Mutating a minibinder against shikimate kinase

The starting design is a 69-residue minibinder with three helices, modelled against shikimate kinase from Flavobacteriaceae. Its second and third helices do most of the touching. They gather around aromatic side chains on a largely helical face of the target, with charged residues at the rim.

The target sequence: MKIFLLGYMGSGKSTVGRLLAEQLSFEFLDLDQAIELQENIPVSTIFQKKGELYFRKQERKLLEWIIAKDKAVISLGGGTPCYGDNLDLIKDAKDSKTVYLKMSVQQLTDRLEKEKEQRPLISHLDKKEELEEFIRKHLFERGFYYSQSELIINCDNKKPQEIVDEIVAGL

The starting binder: SEEELKEELEELIRDFFENGPNPKAYRELVEEIERRLGPKDDKDIYRYLYELFEELMDEYRRRRGRRRR

Modelled complex:
Amino acid sequence: MKIFLLGYMGSGKSTVGRLLAEQLSFEFLDLDQAIELQENIPVSTIFQKKGELYFRKQERKLLEWIIAKDKAVISLGGGTPCYGDNLDLIKDAKDSKTVYLKMSVQQLTDRLEKEKEQRPLISHLDKKEELEEFIRKHLFERGFYYSQSELIINCDNKKPQEIVDEIVAGL
Amino acid sequence: SEEELKEELEELIRDFFENGPNPKAYRELVEEIERRLGPKDDKDIYRYLYELFEELMDEYRRRRGRRRR
């Protein structure tokens, strides 16, 4: 079994993913971190210096390697399931389970406001209202892909262990 | 008018769900909505459309998840 966690940035995919993998005695993989390890630079630097097409090519190579693994929990980057036919590859993988960690625009805004200087995509948005509108528009562009997941967990106001328990119950 | 635009965009979203939602149709829907809204101040229209889309997506998934039980 391979469990893929989908969701917008700030939804807690890696925190939940690590706890879920620990509870199942599965490997945990953060796809963006795996790319960073392979490239020896941050994802933001890869985009800046090498461009999106290069990043998506490295991302696809790692995905193709990951789908051959077993007993793993994989945290996907927010754009991973939205690019090319990556979602089809993931859903067609043997014994794959897709899980969308869904969080309201308001809760995502609250979380990302505390982290925005660390995230180049939103770091220039000065007002909380500007951040909220950006997130809403960006989710409107991506949400259909996430909603193609087999399991959707509403994460608002839940602790990571509560989310893990809901995932396990829906497996 | 703004109300007419809102009604037109709502119809596009409903048609998307009625005509077999899929990734290609979704990209076309998003592009068309952005084209009609343009660079204008997107006050409450995006909020309304986002909420409508979420509601219809939940309804769509519930119907498909039932599998003719």

Every structure here is a prediction, and every effect is a computed judgement of the interface, with nothing measured in a lab.

Target Phe140 and Phe144 lie in the middle of the site. Binder Val30, Ile33, Tyr46 and Tyr50 surround the first, binder Phe16, Pro21, Pro23, Tyr26 and Met57 surround the second, and binder Phe53 touches both. Each step makes a mutation in the best design so far, and only a predicted improvement is carried forward.

Q: Binder Glu31, in helix 2, has no lasting contact with the target. What does p.Glu31Asp do?

A: Predicted binding stays about the same. The shorter aspartate keeps the negative charge and also finds no partner, so the interface probably has little to respond to.

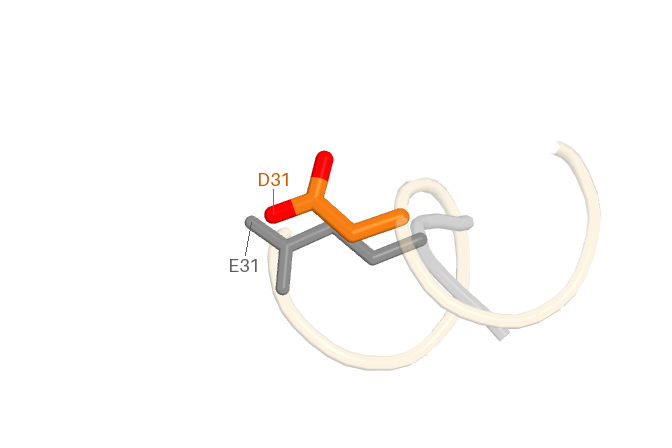
The p.Glu31Asp site, with the old side chain gray and the new one orange; target residues, blue in close-ups, are too distant to appear here. Only one of the repeated predictions is pictured each time, with dashes for its possible hydrogen bonds; the text counts only contacts that most of the models share.

Q: Binder Tyr26, in helix 2, lies against target Glu141, Phe144 and Tyr145 and hydrogen-bonds to the backbone of target Phe140. How does p.Tyr26Gln fare?

A: It is predicted to bind far worse. Glutamine hydrogen-bonds to the target backbone at Phe140 and Glu141 and still meets Phe144, but no longer rests against Glu141 or Tyr145. Hydrogen bonds apparently cannot replace a broad ring in this aromatic patch.

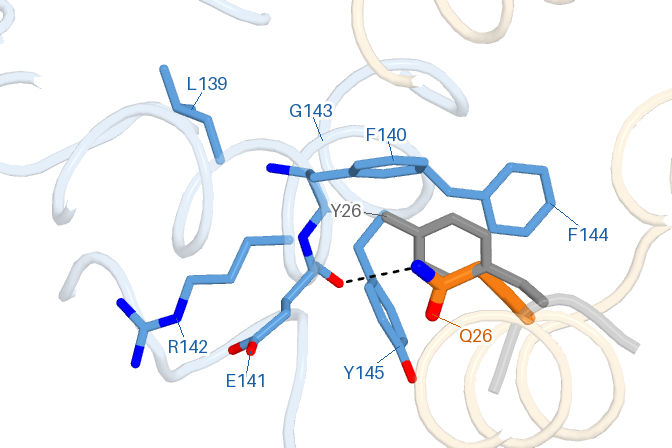
The p.Tyr26Gln site beside target Phe140, Glu141, Phe144 and Tyr145.

Q: In helix 3, binder Arg47 forms a salt bridge with target Glu133 while leaning on the like-charged target Arg136. What happens with p.Arg47Ala?

A: The design is predicted to bind about as well as before. Alanine still touches target Arg136. Losing an attraction and a repulsion together may roughly balance out, or neither may matter much.

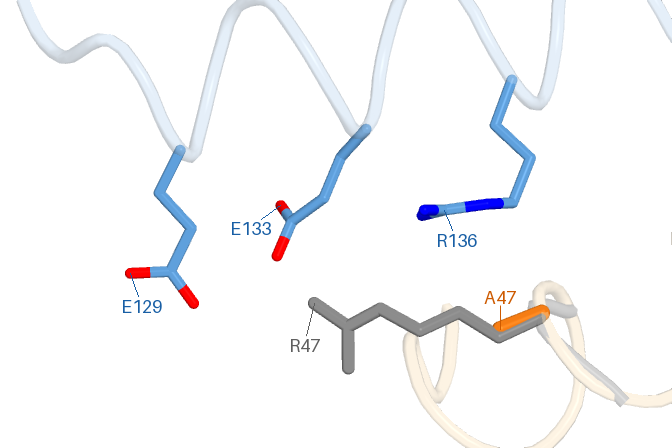
The p.Arg47Ala site with target Glu129, Glu133 and Arg136.

Q: Binder Pro23, at the start of helix 2, rests on target Phe144. What comes of p.Pro23Ala?

A: There is no clear change in predicted binding. Alanine only grazes target Phe144 and Tyr145, which suggests that the proline ring contributes little that is essential.

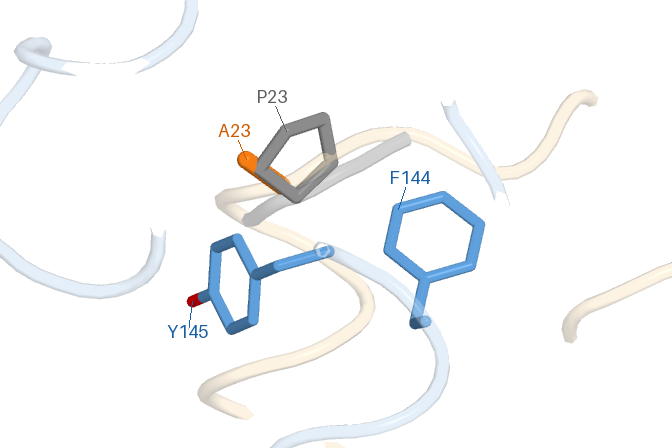
The p.Pro23Ala site with target Phe144 and Tyr145.

Q: Starting again from binder Pro23 and its contact with target Phe144, what does p.Pro23Leu do?

A: This design is predicted to bind better and becomes the best design so far. Leucine reaches target Leu87 and Tyr145 as well as Phe144, and fuller coverage of the aromatic patch is a likely reason for the gain. Elsewhere, binder Ile13 now meets target Phe140, and binder Tyr26 adds hydrogen bonds to the target backbone at Arg142 and Gly143.

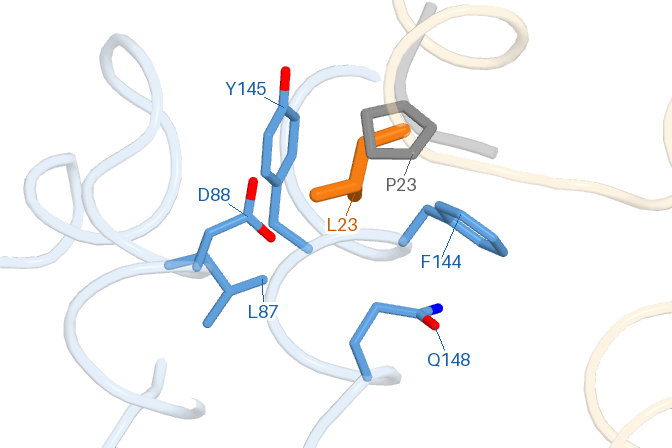
The p.Pro23Leu site with target Leu87, Phe144 and Tyr145.

Q: Binder Phe16 extends from helix 1 to lie against target Phe144. What is the effect of p.Phe16Met?

A: Predicted binding is far worse. Methionine makes no stable contact with the target, and other contacts go too, including binder Ile13 with target Phe140 and binder Leu23 with target Leu87. A flexible hydrophobic chain seems a poor substitute for a rigid ring that may also brace its neighbours.

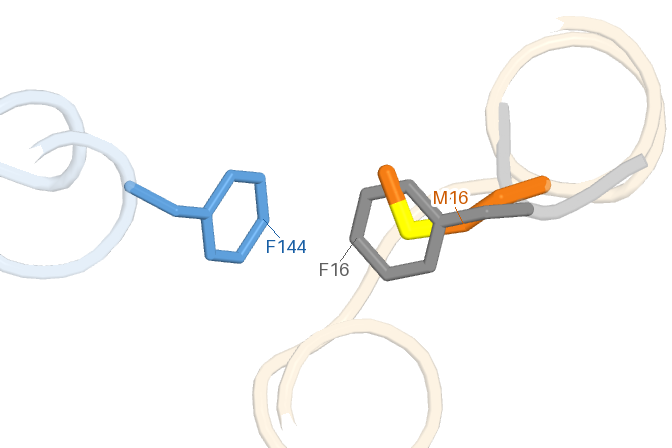
The p.Phe16Met site with target Phe144.

Q: With binder Leu23 in place, binder Arg47 still pairs with target Glu133 and sits against target Arg136. How does p.Arg47Ala fare in this setting?

A: Once more, it is predicted to bind about the same. Alanine stays against target Arg136, while binder Lys43 forms a salt bridge with target Glu133, perhaps covering for the arginine.

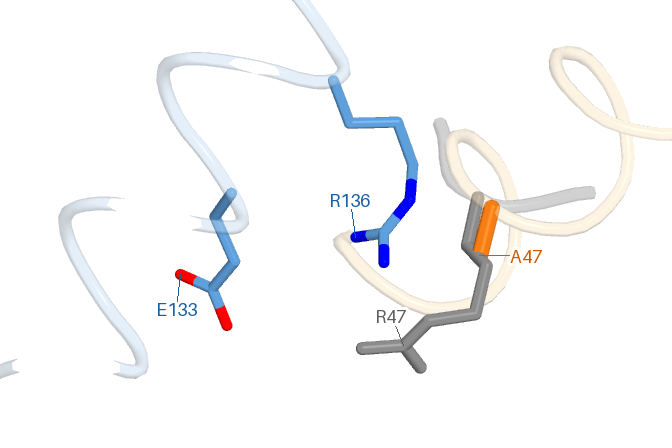
The p.Arg47Ala site with target Glu133 and Arg136.

Q: What if binder Arg47, next to target Glu133 and Arg136, has its charge reversed by p.Arg47Glu?

A: The binding prediction hardly moves. Glutamate lies along target Arg136 and forms a salt bridge with it, while the bridge to target Glu133 is gone. Positive, neutral and negative side chains all fare alike, so charge seems unimportant at this position.

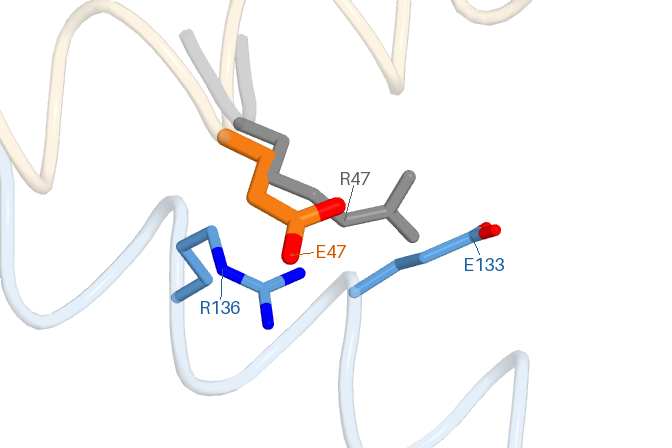
The p.Arg47Glu site with target Glu133 and Arg136.

Q: Binder Asn22, in the loop before helix 2, only brushes target Phe144. What does p.Asn22Trp bring?

A: The mutant is predicted to bind far worse. It cannot be placed on the target reliably, so there are no trustworthy contacts to explain why. A bulky ring might disturb the turn into helix 2, but that is a guess.

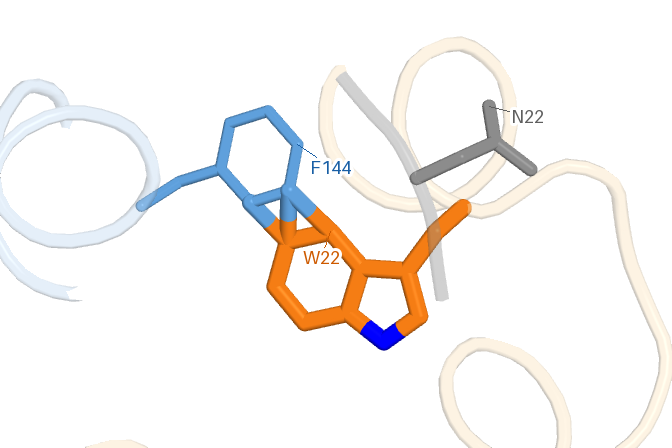
The p.Asn22Trp site with target Phe144.

Q: Binder Leu23 touches target Leu87, Phe144 and Tyr145. What happens when p.Leu23Val shortens it?

A: Predicted binding is much the same, and leucine stays. Valine keeps only the contact with target Tyr145. This hints that settling against that ring, which neither proline nor alanine does, matters more than reaching target Leu87.

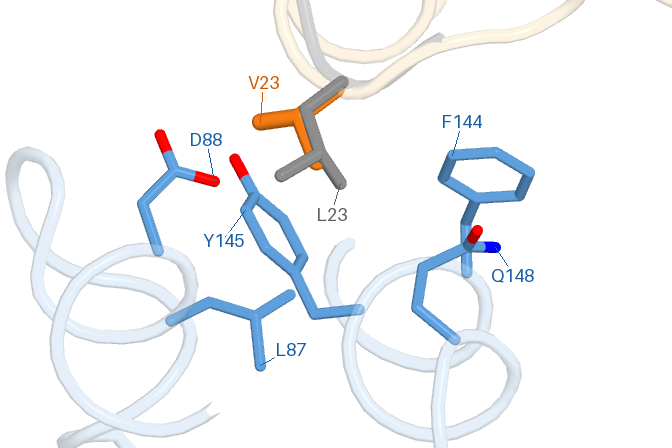
The p.Leu23Val site with target Leu87, Phe144 and Tyr145.

Q: Binder Lys43, in helix 3, lies against target Glu133. How does p.Lys43Ser turn out?

A: It is predicted to bind neither better nor worse. Serine still touches target Glu133, although binder Arg47 loses its salt bridge to that residue. This edge appears tolerant, perhaps because water competes for its charges.

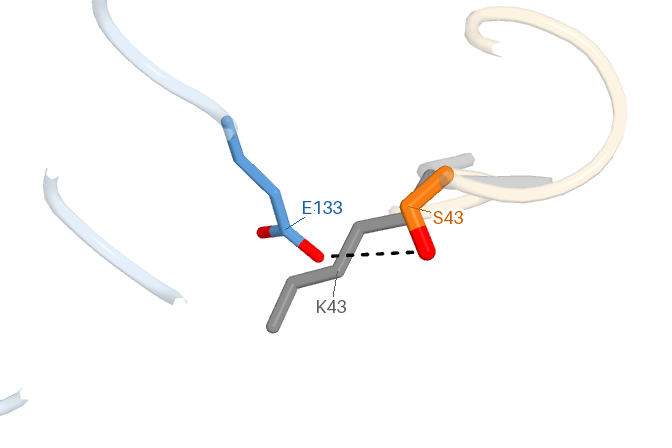
The p.Lys43Ser site with target Glu133.

Q: Back at binder Leu23, among target Leu87, Phe144 and Tyr145, what does p.Leu23Tyr do?

A: The design is expected to bind about equally well, so leucine remains. Tyrosine keeps those partners and adds target Gln148, but binder Arg27 loses its hydrogen bond to the backbone of target Gly84 and its close fit against target Tyr145. Extra bulk may simply trade one contact for another.

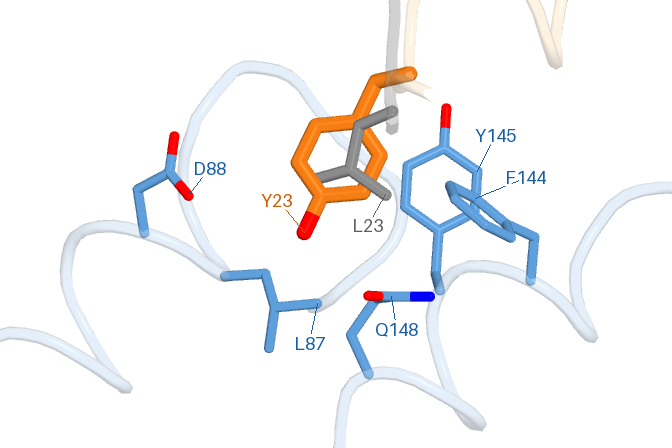
The p.Leu23Tyr site with target Leu87, Phe144, Tyr145 and Gln148.

Q: Binder Arg27, in helix 2, lies along target Tyr145 and hydrogen-bonds both to it and to the backbone of target Gly84. What follows from p.Arg27Glu?

A: This step gives a design predicted to bind worse. Glutamate keeps the contacts with target Tyr145 but loses the bond to Gly84, and binder Leu23 and Tyr46 slip off target Leu87 and Phe140, respectively. Unlike arginine, glutamate cannot donate a hydrogen bond to a backbone carbonyl. Yet the previous step loses that bond at no clear cost, so the reversed charge or the wider loosening probably contributes.

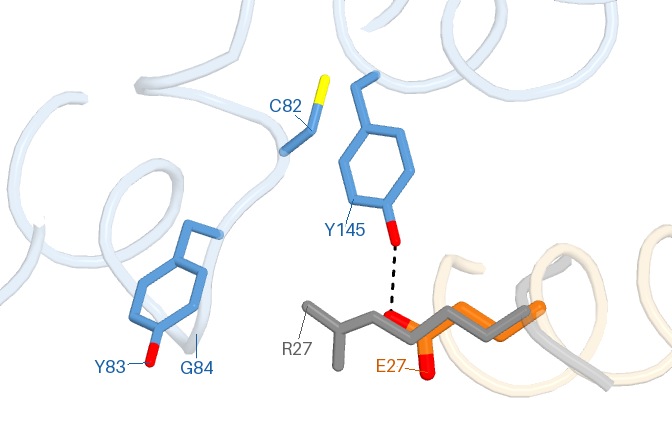
The p.Arg27Glu site with target Cys82, Tyr83, Gly84 and Tyr145.

Q: Binder Tyr26 now hydrogen-bonds along the target backbone from Phe140 to Gly143 and rests against target Glu141, Phe144 and Tyr145. How does p.Tyr26Trp fare?

A: It is predicted to bind better, and this becomes the best design so far. Tryptophan spans target Phe140, Phe144 and Tyr145 and hydrogen-bonds to the backbone of Glu141. Nearby, binder Leu49 gains contact with target Phe140, and binder Phe53 with target Gly143. Together with the glutamine result, this suggests that aromatic surface counts for more here than extensive hydrogen bonding.

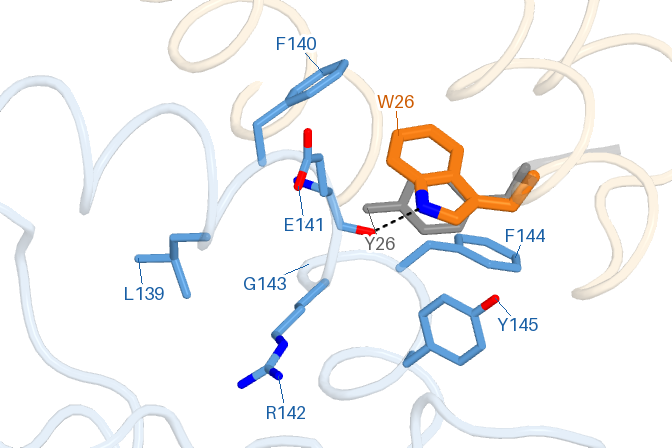
The p.Tyr26Trp site beside target Phe140, Glu141, Phe144 and Tyr145.

Q: Binder Glu34, in helix 2, sits near another negative charge, target Glu141. What is the effect of p.Glu34Arg?

A: Predicted binding is essentially unchanged. Arginine replaces the repulsion with a salt bridge to target Glu141, but the cost of shedding water and fixing a long side chain may offset the attraction.

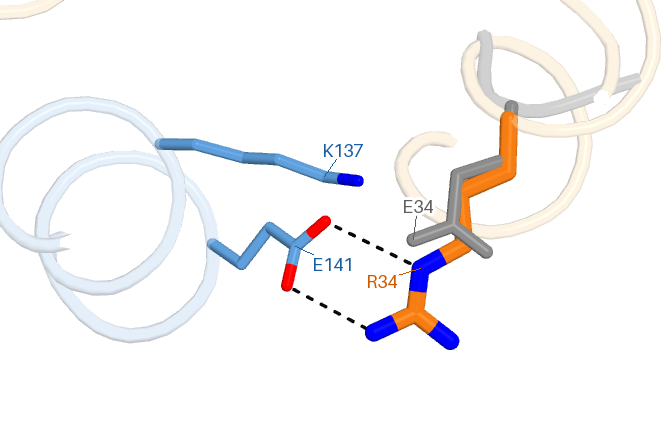
The p.Glu34Arg site with target Lys137 and Glu141.

Q: Binder Lys24, in helix 2, has no regular partner on the target. What does p.Lys24Glu do?

A: The design is predicted to bind much as before. Glutamate also makes no lasting contact, so the charge reversal probably lies too far from the target to matter.

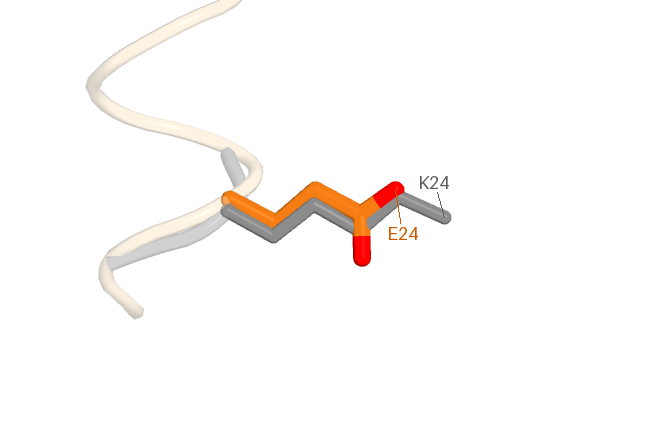
The p.Lys24Glu site, with no target residue near enough to be drawn.

The best design overall carries p.Pro23Leu and p.Tyr26Trp. It is predicted to bind far better than the start, and its interface is modelled with confidence.

The final binder: SEEELKEELEELIRDFFENGPNLKAWRELVEEIERRLGPKDDKDIYRYLYELFEELMDEYRRRRGRRRR

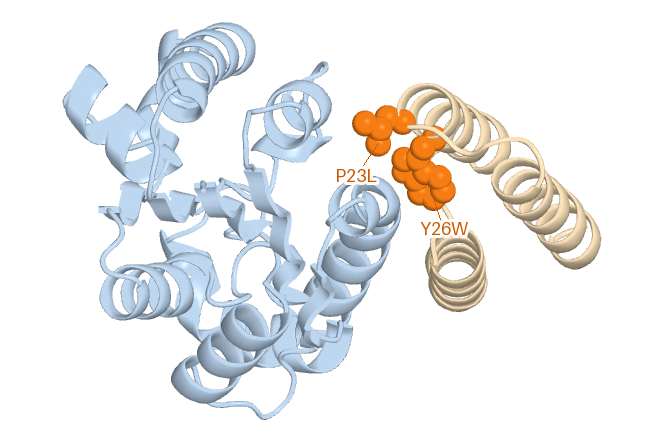
The final complex, with the target pale blue, the binder pale orange and the side chains that differ from the start as orange spheres.

Against this target, the predictions favor close hydrophobic coverage of its Phe140, Phe144 and Tyr145. On the binder, that means phenylalanine at 16, a large aromatic at 26, where tryptophan does best, and a side chain at 23 that settles against target Tyr145, as leucine, valine and tyrosine all do. Arginine is preferred to glutamate at binder position 27. In helix 3, binder Tyr46, Leu49, Tyr50, Phe53 and Met57 complete the cover, while binder Glu54 pairs with target Lys102 and binder Arg61 bonds to the target backbone, though no step tests these positions.

The predictions argue against giving up the rings at binder positions 16 and 26, or putting tryptophan into the loop at 22. They are largely indifferent to the charge changes tried at binder positions 24, 34, 43 and 47, even those that create a salt bridge, and favor a closer fit around the target's aromatic patch instead.